The binder covers a patch of a Prosthecobacter PcfJ domain-containing protein where strands meet helices. A strand near the start of the target chain offers backbone groups and glutamates, and beside it lie aromatic and aliphatic side chains from other strands and a helix near the chain's end.

The target sequence is: MSPWQMEELCSVPELKAEGKVMNHCVAGYAHRCKQGHSAIFSLRRYETHADGQTDLKSYATLEVRVLSRKIVQIQAYHNRPVNGVVMSMIRQWATAHQLM

The starting binder, a 125-residue nanobody, is: QVQLQESGGGLVQAGGSLRLSCAASGHTFSIRLMGWFRQAPGKEREFVGAIYRRSGLTSYADSVKDRFTISRDNAKNTVYLEMNNLKPEDTAVYYCAAGESGRTSFFFPGAYDYWGQGTQVTVSS

A model of the two together, with the target as the first chain:
């Protein structure tokens, strides 16, 4: 099973926690999400550290416009573009969900 | 824990329509993603479609795209599978599945934590 998860962020506290971890502004996401226009996702991966501990690390925050099924924003840490591995995972997920 | 109960299966003629329901009970607020799978005799369980519970964002296998629609009623903790223009090859036991996380591998059965007992759909020619 893939260590990657695409978690829908379902509440204002979850959105704020994502913004804090990723050091990017998510205030507009909360507003659009509450209005039902957007669905917000966090691409995360299980990471195993040298001491054997496993945690779940955020790699990208995505905004999907629900009606158009379009990914309208993808942001990595500090609003930077995602790397190629992360983008590849996003594209696979988007293809499987028939997103544009 | 979460329990899933499918209903609505039966016998229908080719070209017909059928609506399946999956009612969830128990610790349901932990569920993020719901899926539908099906298994025909002698075949592996195959992905039909999935829905994210909050947004209602859906996905479908190519073989059922444009004929099947997944929806949800979160107040009732229920997801639906509306099947239109049914074909004999749609004959299978249909399973509802639920996941506490939205794994990127959502089209594999192993991505889901809970399963229903299944409901038989038979499409006659």
């Amino acid at each position: 099973m893939s260590p990657w998860q695409m978690e829908e962020l379902c509440s204002v506290p979850e959105l704020k926690a994502e913004g804090k971890v990723m050091n990017h502004c998510v205030a507009g996401y909360a507003h659009r999400c509450k209005q039902g226009h957007s669905a917000i996702f966090s691409l995360r991966r299980y990471e195993t550290h040298a001491d054997g501990q496993t945690d779940l690390k955020s790699y990208a925050t995505l905004e999907v416009r629900v009606l158009s099924r379009k990914i309208v924003q993808i942001q990595a840490y500090h609003n930077r573009p995602v790397n190629g591995v992360v983008m590849s995972m996003i594209r696979q997920w988007a293809t499987a969900h028939q997103l544009m | 824990q979460v329990q899933l109960q499918e209903s609505g299966g039966g016998l229908v003629q080719a070209g017909g329509s059928l609506r399946l329901s999956c009612a969830a009970s128990g610790h349901t607020f932990s569920i993020r993603l719901m899926g539908w799978f099906r298994q025909a005799p002698g075949k592996e369980r195959e992905f039909v479609g999935a829905i994210y519970r909050r947004s209602g964002l859906t996905s479908y296998a190519d073989s059922v795209k444009d004929r099947f629609t997944i929806s949800r009623d979160n107040a009732k903790n229920t997801v639906y599978l509306e099947m239109n223009n049914l074909k004999p090859e749609d004959t299978a036991v249909y399973y509802c599945a639920a996941g506490e996380s939205g794994r990127t591998s959502f089209f594999f059965p192993g991505a889901y934590d809970y399963w229903g007992q299944g409901t038989q759909v038979t499409v006659s020619s």

Numbering runs sequentially along each chain rather than by an antibody scheme, and every edit is to the binder. All structures and outcomes are computed, with each edit's effect inferred from a predicted complex rather than measured.

The first step is S55D/G102T/S105F. In CDR2, S55 hydrogen-bonds to target E8; in CDR3, the G102 backbone bonds to target M6 and E7, and S105 grazes target M1 and S2. Relative to the starting design, predicted binding deteriorates sharply. No reliable complex emerges. Aspartate may repel target E8 and threonine may crowd the strand, but their effects cannot be separated.

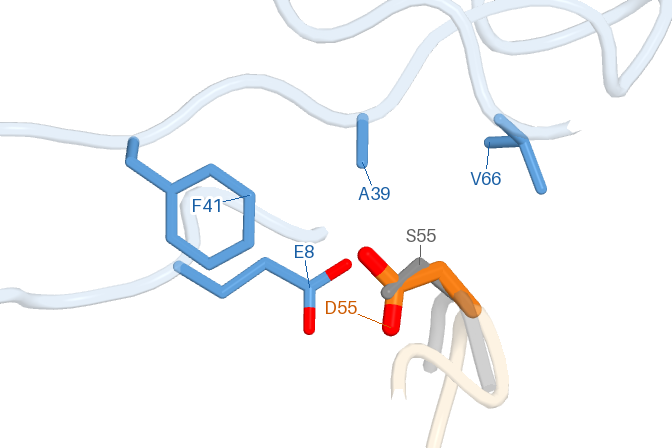
S55D is shown with the old side chain in gray, the new one in orange, and target E8, A39, F41 and V66 in blue. Each close-up shows one of several predicted models, with close polar atoms joined by dashes; only those that persist from model to model count as bonds in the text.

Y52N replaces a CDR2 tyrosine that lies against target E8, F41, W93 and H97 and hydrogen-bonds to W93 and the M6 backbone. The variant is likely to bind far less avidly than the running best, still the starting design. Its placement becomes uncertain, probably because asparagine is too short to bridge strand and helix.

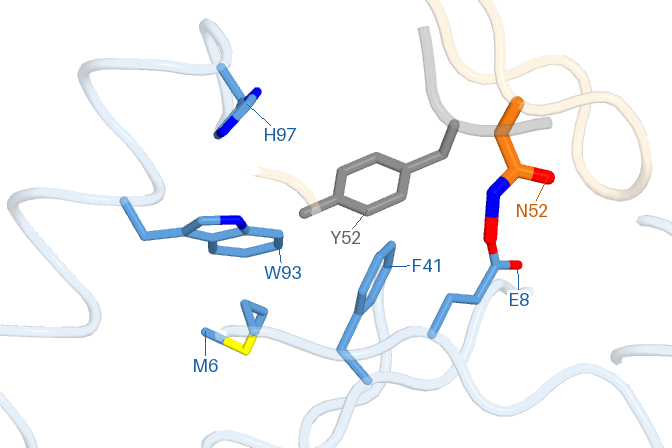
Y52N is shown with target M6, E8, F41, W93 and H97.

S59E/A111W changes a CDR2 serine resting on target H97 and a CDR3 alanine that brushes target M1. Grafting the pair onto the running best is predicted to loosen its grip greatly. No dependable structure results; either larger side chain might obstruct the fit.

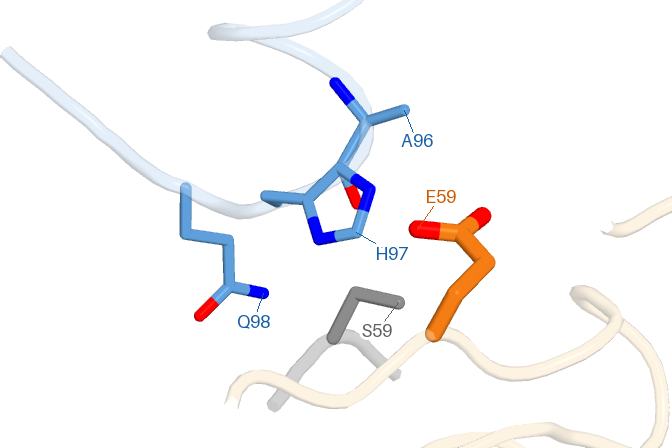
S59E is shown with target A96, H97 and Q98.

Next comes R32K/T104V/S105R. R32, in CDR1, forms a salt bridge with target E14, touches C10 and bonds to the E8 backbone. T104, in CDR3, bonds to the target W4 backbone and contacts W4, Q5, M6 and M89, while binder S105 hardly reaches the target. The prediction flags a possible affinity gain, and this becomes the running best. K32 keeps arginine's contacts and adds a salt bridge to target E7. V104 retains the backbone pairing and sits against target W4 and W93, and R105 hydrogen-bonds to target Q92. Better charge pairing and nonpolar packing could both contribute.

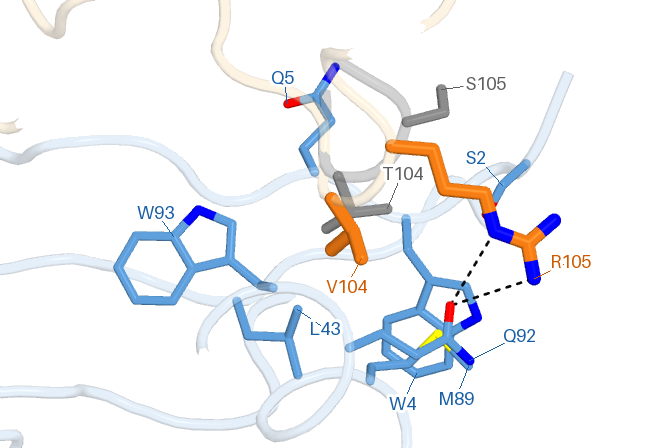
T104V/S105R is shown with target residues including W4, M89, Q92 and W93.

S101D/R105S/F106V alters CDR3, where S101 bonds to target Q5, R105 bonds to target Q92, and F106 covers target W93, A96 and H97. The variant's modelled binding falls far short of the running best. D101 still bonds to target Q5 but sits near the like-charged E7. S105 makes no lasting contact, V106 touches only target H97, and the bonds from binder Y52 and V104 to the target backbone disappear. Charge repulsion is one plausible contributor.

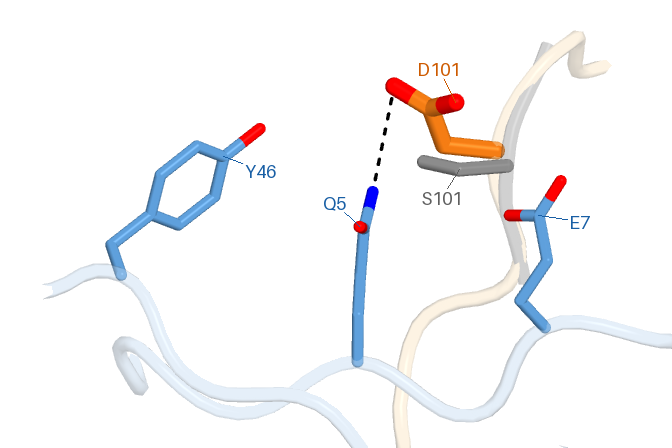
S101D is shown with target Q5, E7 and Y46.

G99S changes a CDR3 glycine that has no consistent contact with the target. With it in place, predicted binding rises, and the edit is kept. Serine also stays off the target, but binder T58, R103 and V104 gain contacts with target H97, Q5 and M89, respectively. It may act indirectly by steadying the loop.

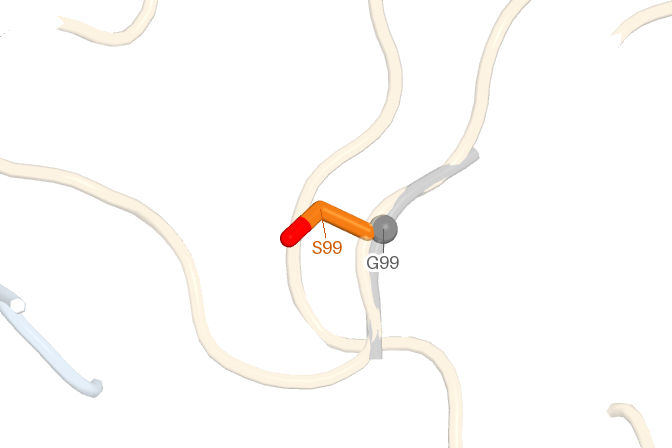
G99S is shown with no target residue close enough to draw.

In R54K/L57N/F107A, the CDR2 residue R54 touches target E8 and C10 and bonds to the C10 and C33 backbones. Nearby binder L57 lies on target F41, W93, H97 and L99, and F107 in CDR3 meets target A96. Relative to the running best, computed binding deteriorates severely. The variant cannot be placed with confidence, perhaps because it gives up both nonpolar surface and arginine's branched hydrogen-bond donor.

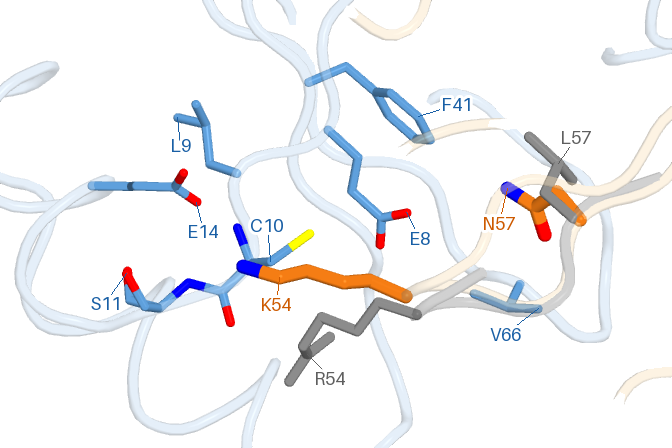
R54K/L57N is laid onto the earlier design's pose, with target residues including E8, C10 and F41.

Y52S removes the tyrosine that still links target M6 and E8 with F41, W93 and H97. This variant is expected to bind much less avidly than the running best. As with asparagine, no trustworthy arrangement is found, suggesting that a small polar group cannot replace the ring's reach and packing.

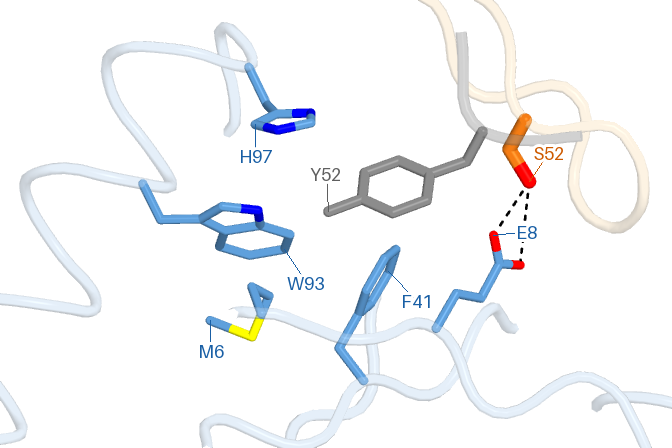
Y52S is shown with target M6, E8, F41, W93 and H97.

S59D/R103Y replaces a serine that touches target H97 and bonds to the A96 backbone, and a CDR3 arginine lying against target Q5. Adding these edits greatly loosens the running best's predicted grip. D59 keeps its contact with target H97 but loses the hydrogen bond, Y103 touches target M1 and Q5, and binder Y52 loses its bond to target M6. A carboxylate cannot donate to a backbone carbonyl as serine does, which may explain part of the loss.

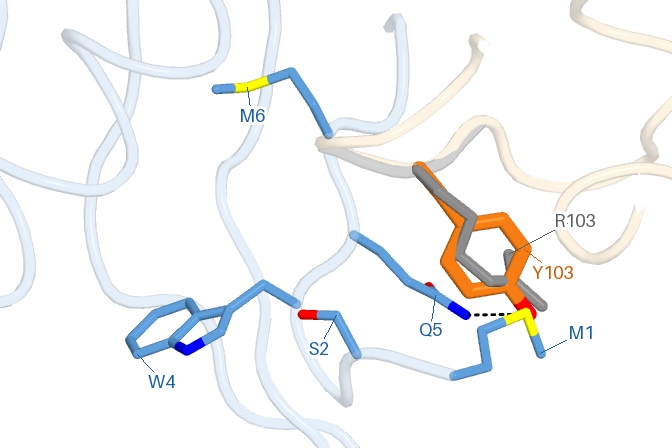
R103Y is shown with target M1, S2, W4, Q5 and M6.

G102A adds a methyl group to a glycine that now only skims target Q5 and M6. The prediction flags a possible affinity loss, so glycine stays. A102 pairs with the target M6 backbone, but binder K32 loses its bonds to target E8 and E14, and binder L57 leaves target L99. Accommodating the methyl may shift the other loops.

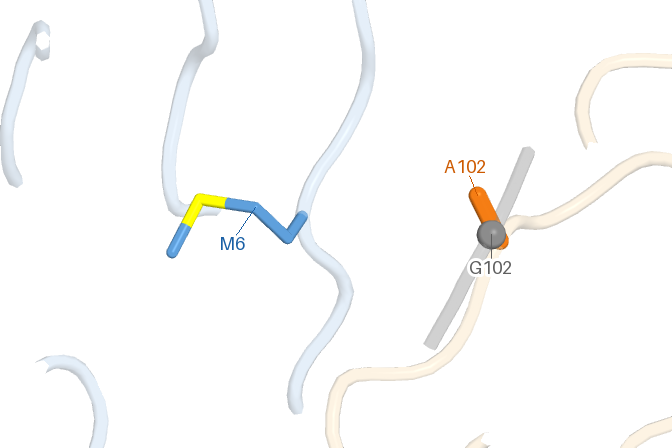
G102A is shown with target M6.

T58S trims a CDR2 residue whose backbone bonds to target R69 and H97. The variant's predicted binding parallels the running best, and threonine is retained. S58 keeps the bond to target R69, while binder S59 now bonds to target H97 instead. With the backbone making the contacts, the methyl group probably matters little.

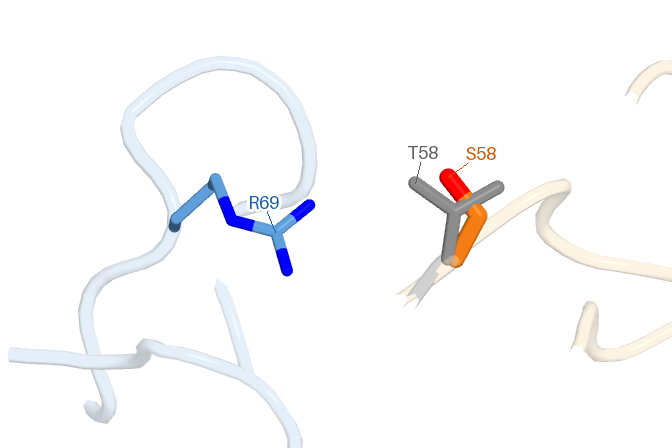
T58S is shown with target R69.

L33M changes a CDR1 leucine that makes no stable target contact. With methionine in place, computed binding rises, and the edit is carried forward. M33 only brushes target H97, so the contacts do not explain the gain.

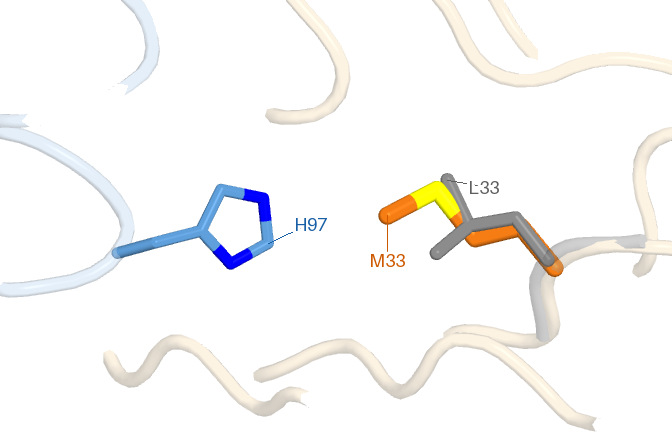
L33M is shown with target H97.

S101T/F106H changes a serine resting on target Q5 and a phenylalanine spanning target W93, A96 and H97. Relative to the running best, predicted binding improves, and both edits are kept. T101 still touches target Q5, which binder R103 now leaves, and H106 contacts only target H97. These reduced contacts give no clear reason, and neither edit can be credited alone.

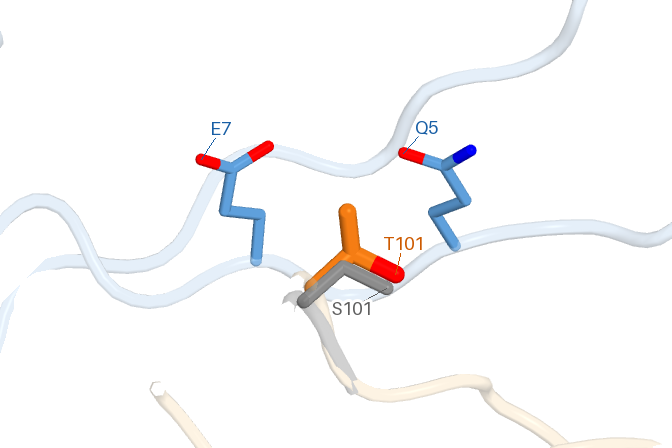
S101T is shown with target Q5 and E7.

L57F enlarges the leucine lying on target F41, W93, H97 and L99. The variant is predicted to bind more avidly than the running best and takes its place. F57 keeps target F41 and L99 but exchanges W93 and H97 for V64 and R69. The broader ring probably fills this largely nonpolar patch better, although binder T58 loses its bond to target R69.

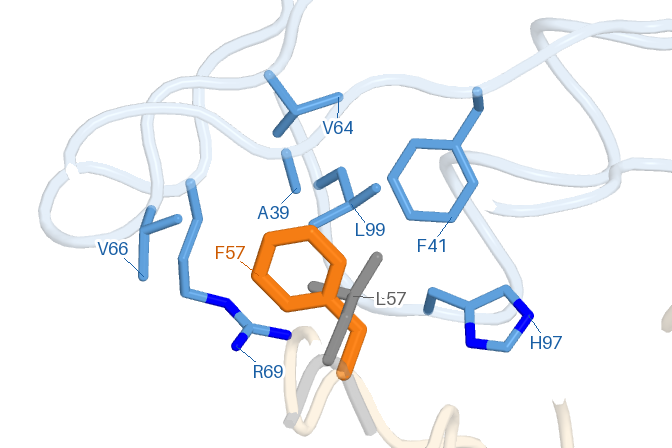
L57F is shown with target residues including F41, V64, R69 and L99.

K32G/G102R removes the lysine bridging target E7 and E14 and replaces the glycine paired with the target M6 backbone. The prediction flags a possible large affinity loss. No credible complex forms; lost charge pairing and crowding at the strand are both reasonable explanations.

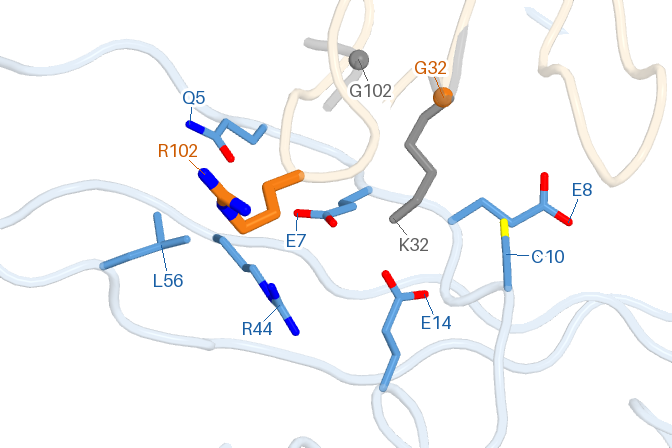
K32G/G102R is laid onto the earlier design's pose, with target residues including E7, E8, C10 and E14.

V104T restores threonine where valine pairs with the target W4 backbone and nestles against W4 and W93. In modelled binding, the variant underperforms the running best by a wide margin. T104 keeps the backbone bond and packing at target W4 but touches Q5 instead of W93. As the side chains are similar in shape, the site probably prefers a methyl to a hydroxyl.

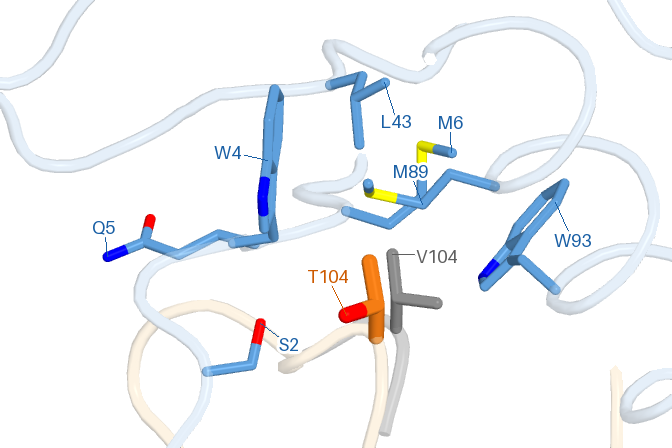
V104T is shown with target residues including W4, Q5, M89 and W93.

The best design overall carries R32K/L33M/L57F/G99S/S101T/T104V/S105R/F106H. It is predicted to bind far better than the start, with a confidently modelled interface.

Its sequence is: QVQLQESGGGLVQAGGSLRLSCAASGHTFSIKMMGWFRQAPGKEREFVGAIYRRSGFTSYADSVKDRFTISRDNAKNTVYLEMNNLKPEDTAVYYCAASETGRVRHFFPGAYDYWGQGTQVTVSS

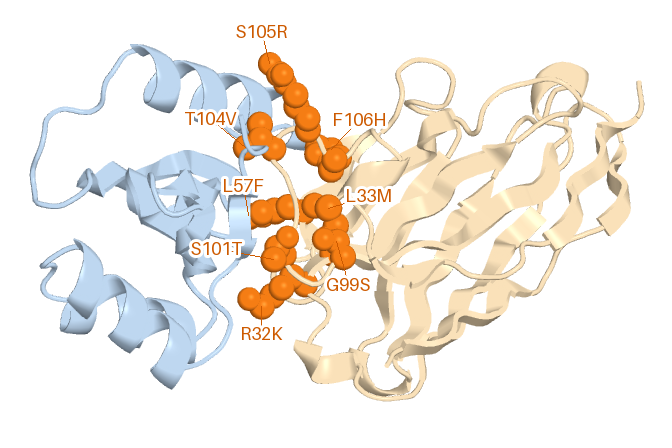
The final complex is shown with the target in pale blue, the binder in pale orange, and side chains that differ from the start as orange spheres.

The predictions favor a binder that follows the target's early backbone while covering the adjacent nonpolar patch. Single edits support tyrosine at binder position 52, phenylalanine at 57, glycine at 102 and valine at 104, helped by methionine at 33 and serine at 99. With less direct evidence, the modelled contacts favor lysine at 32 for target E7 and E14, arginine at 54 near target C10 and C33, and small hydrogen-bond donors at 55 and 59. The predictions disfavor small polar residues at 52, added bulk at 102 and a hydroxyl at 104. Acidic residues at 55, 59 and 101 also look best avoided, although each appears only alongside other edits.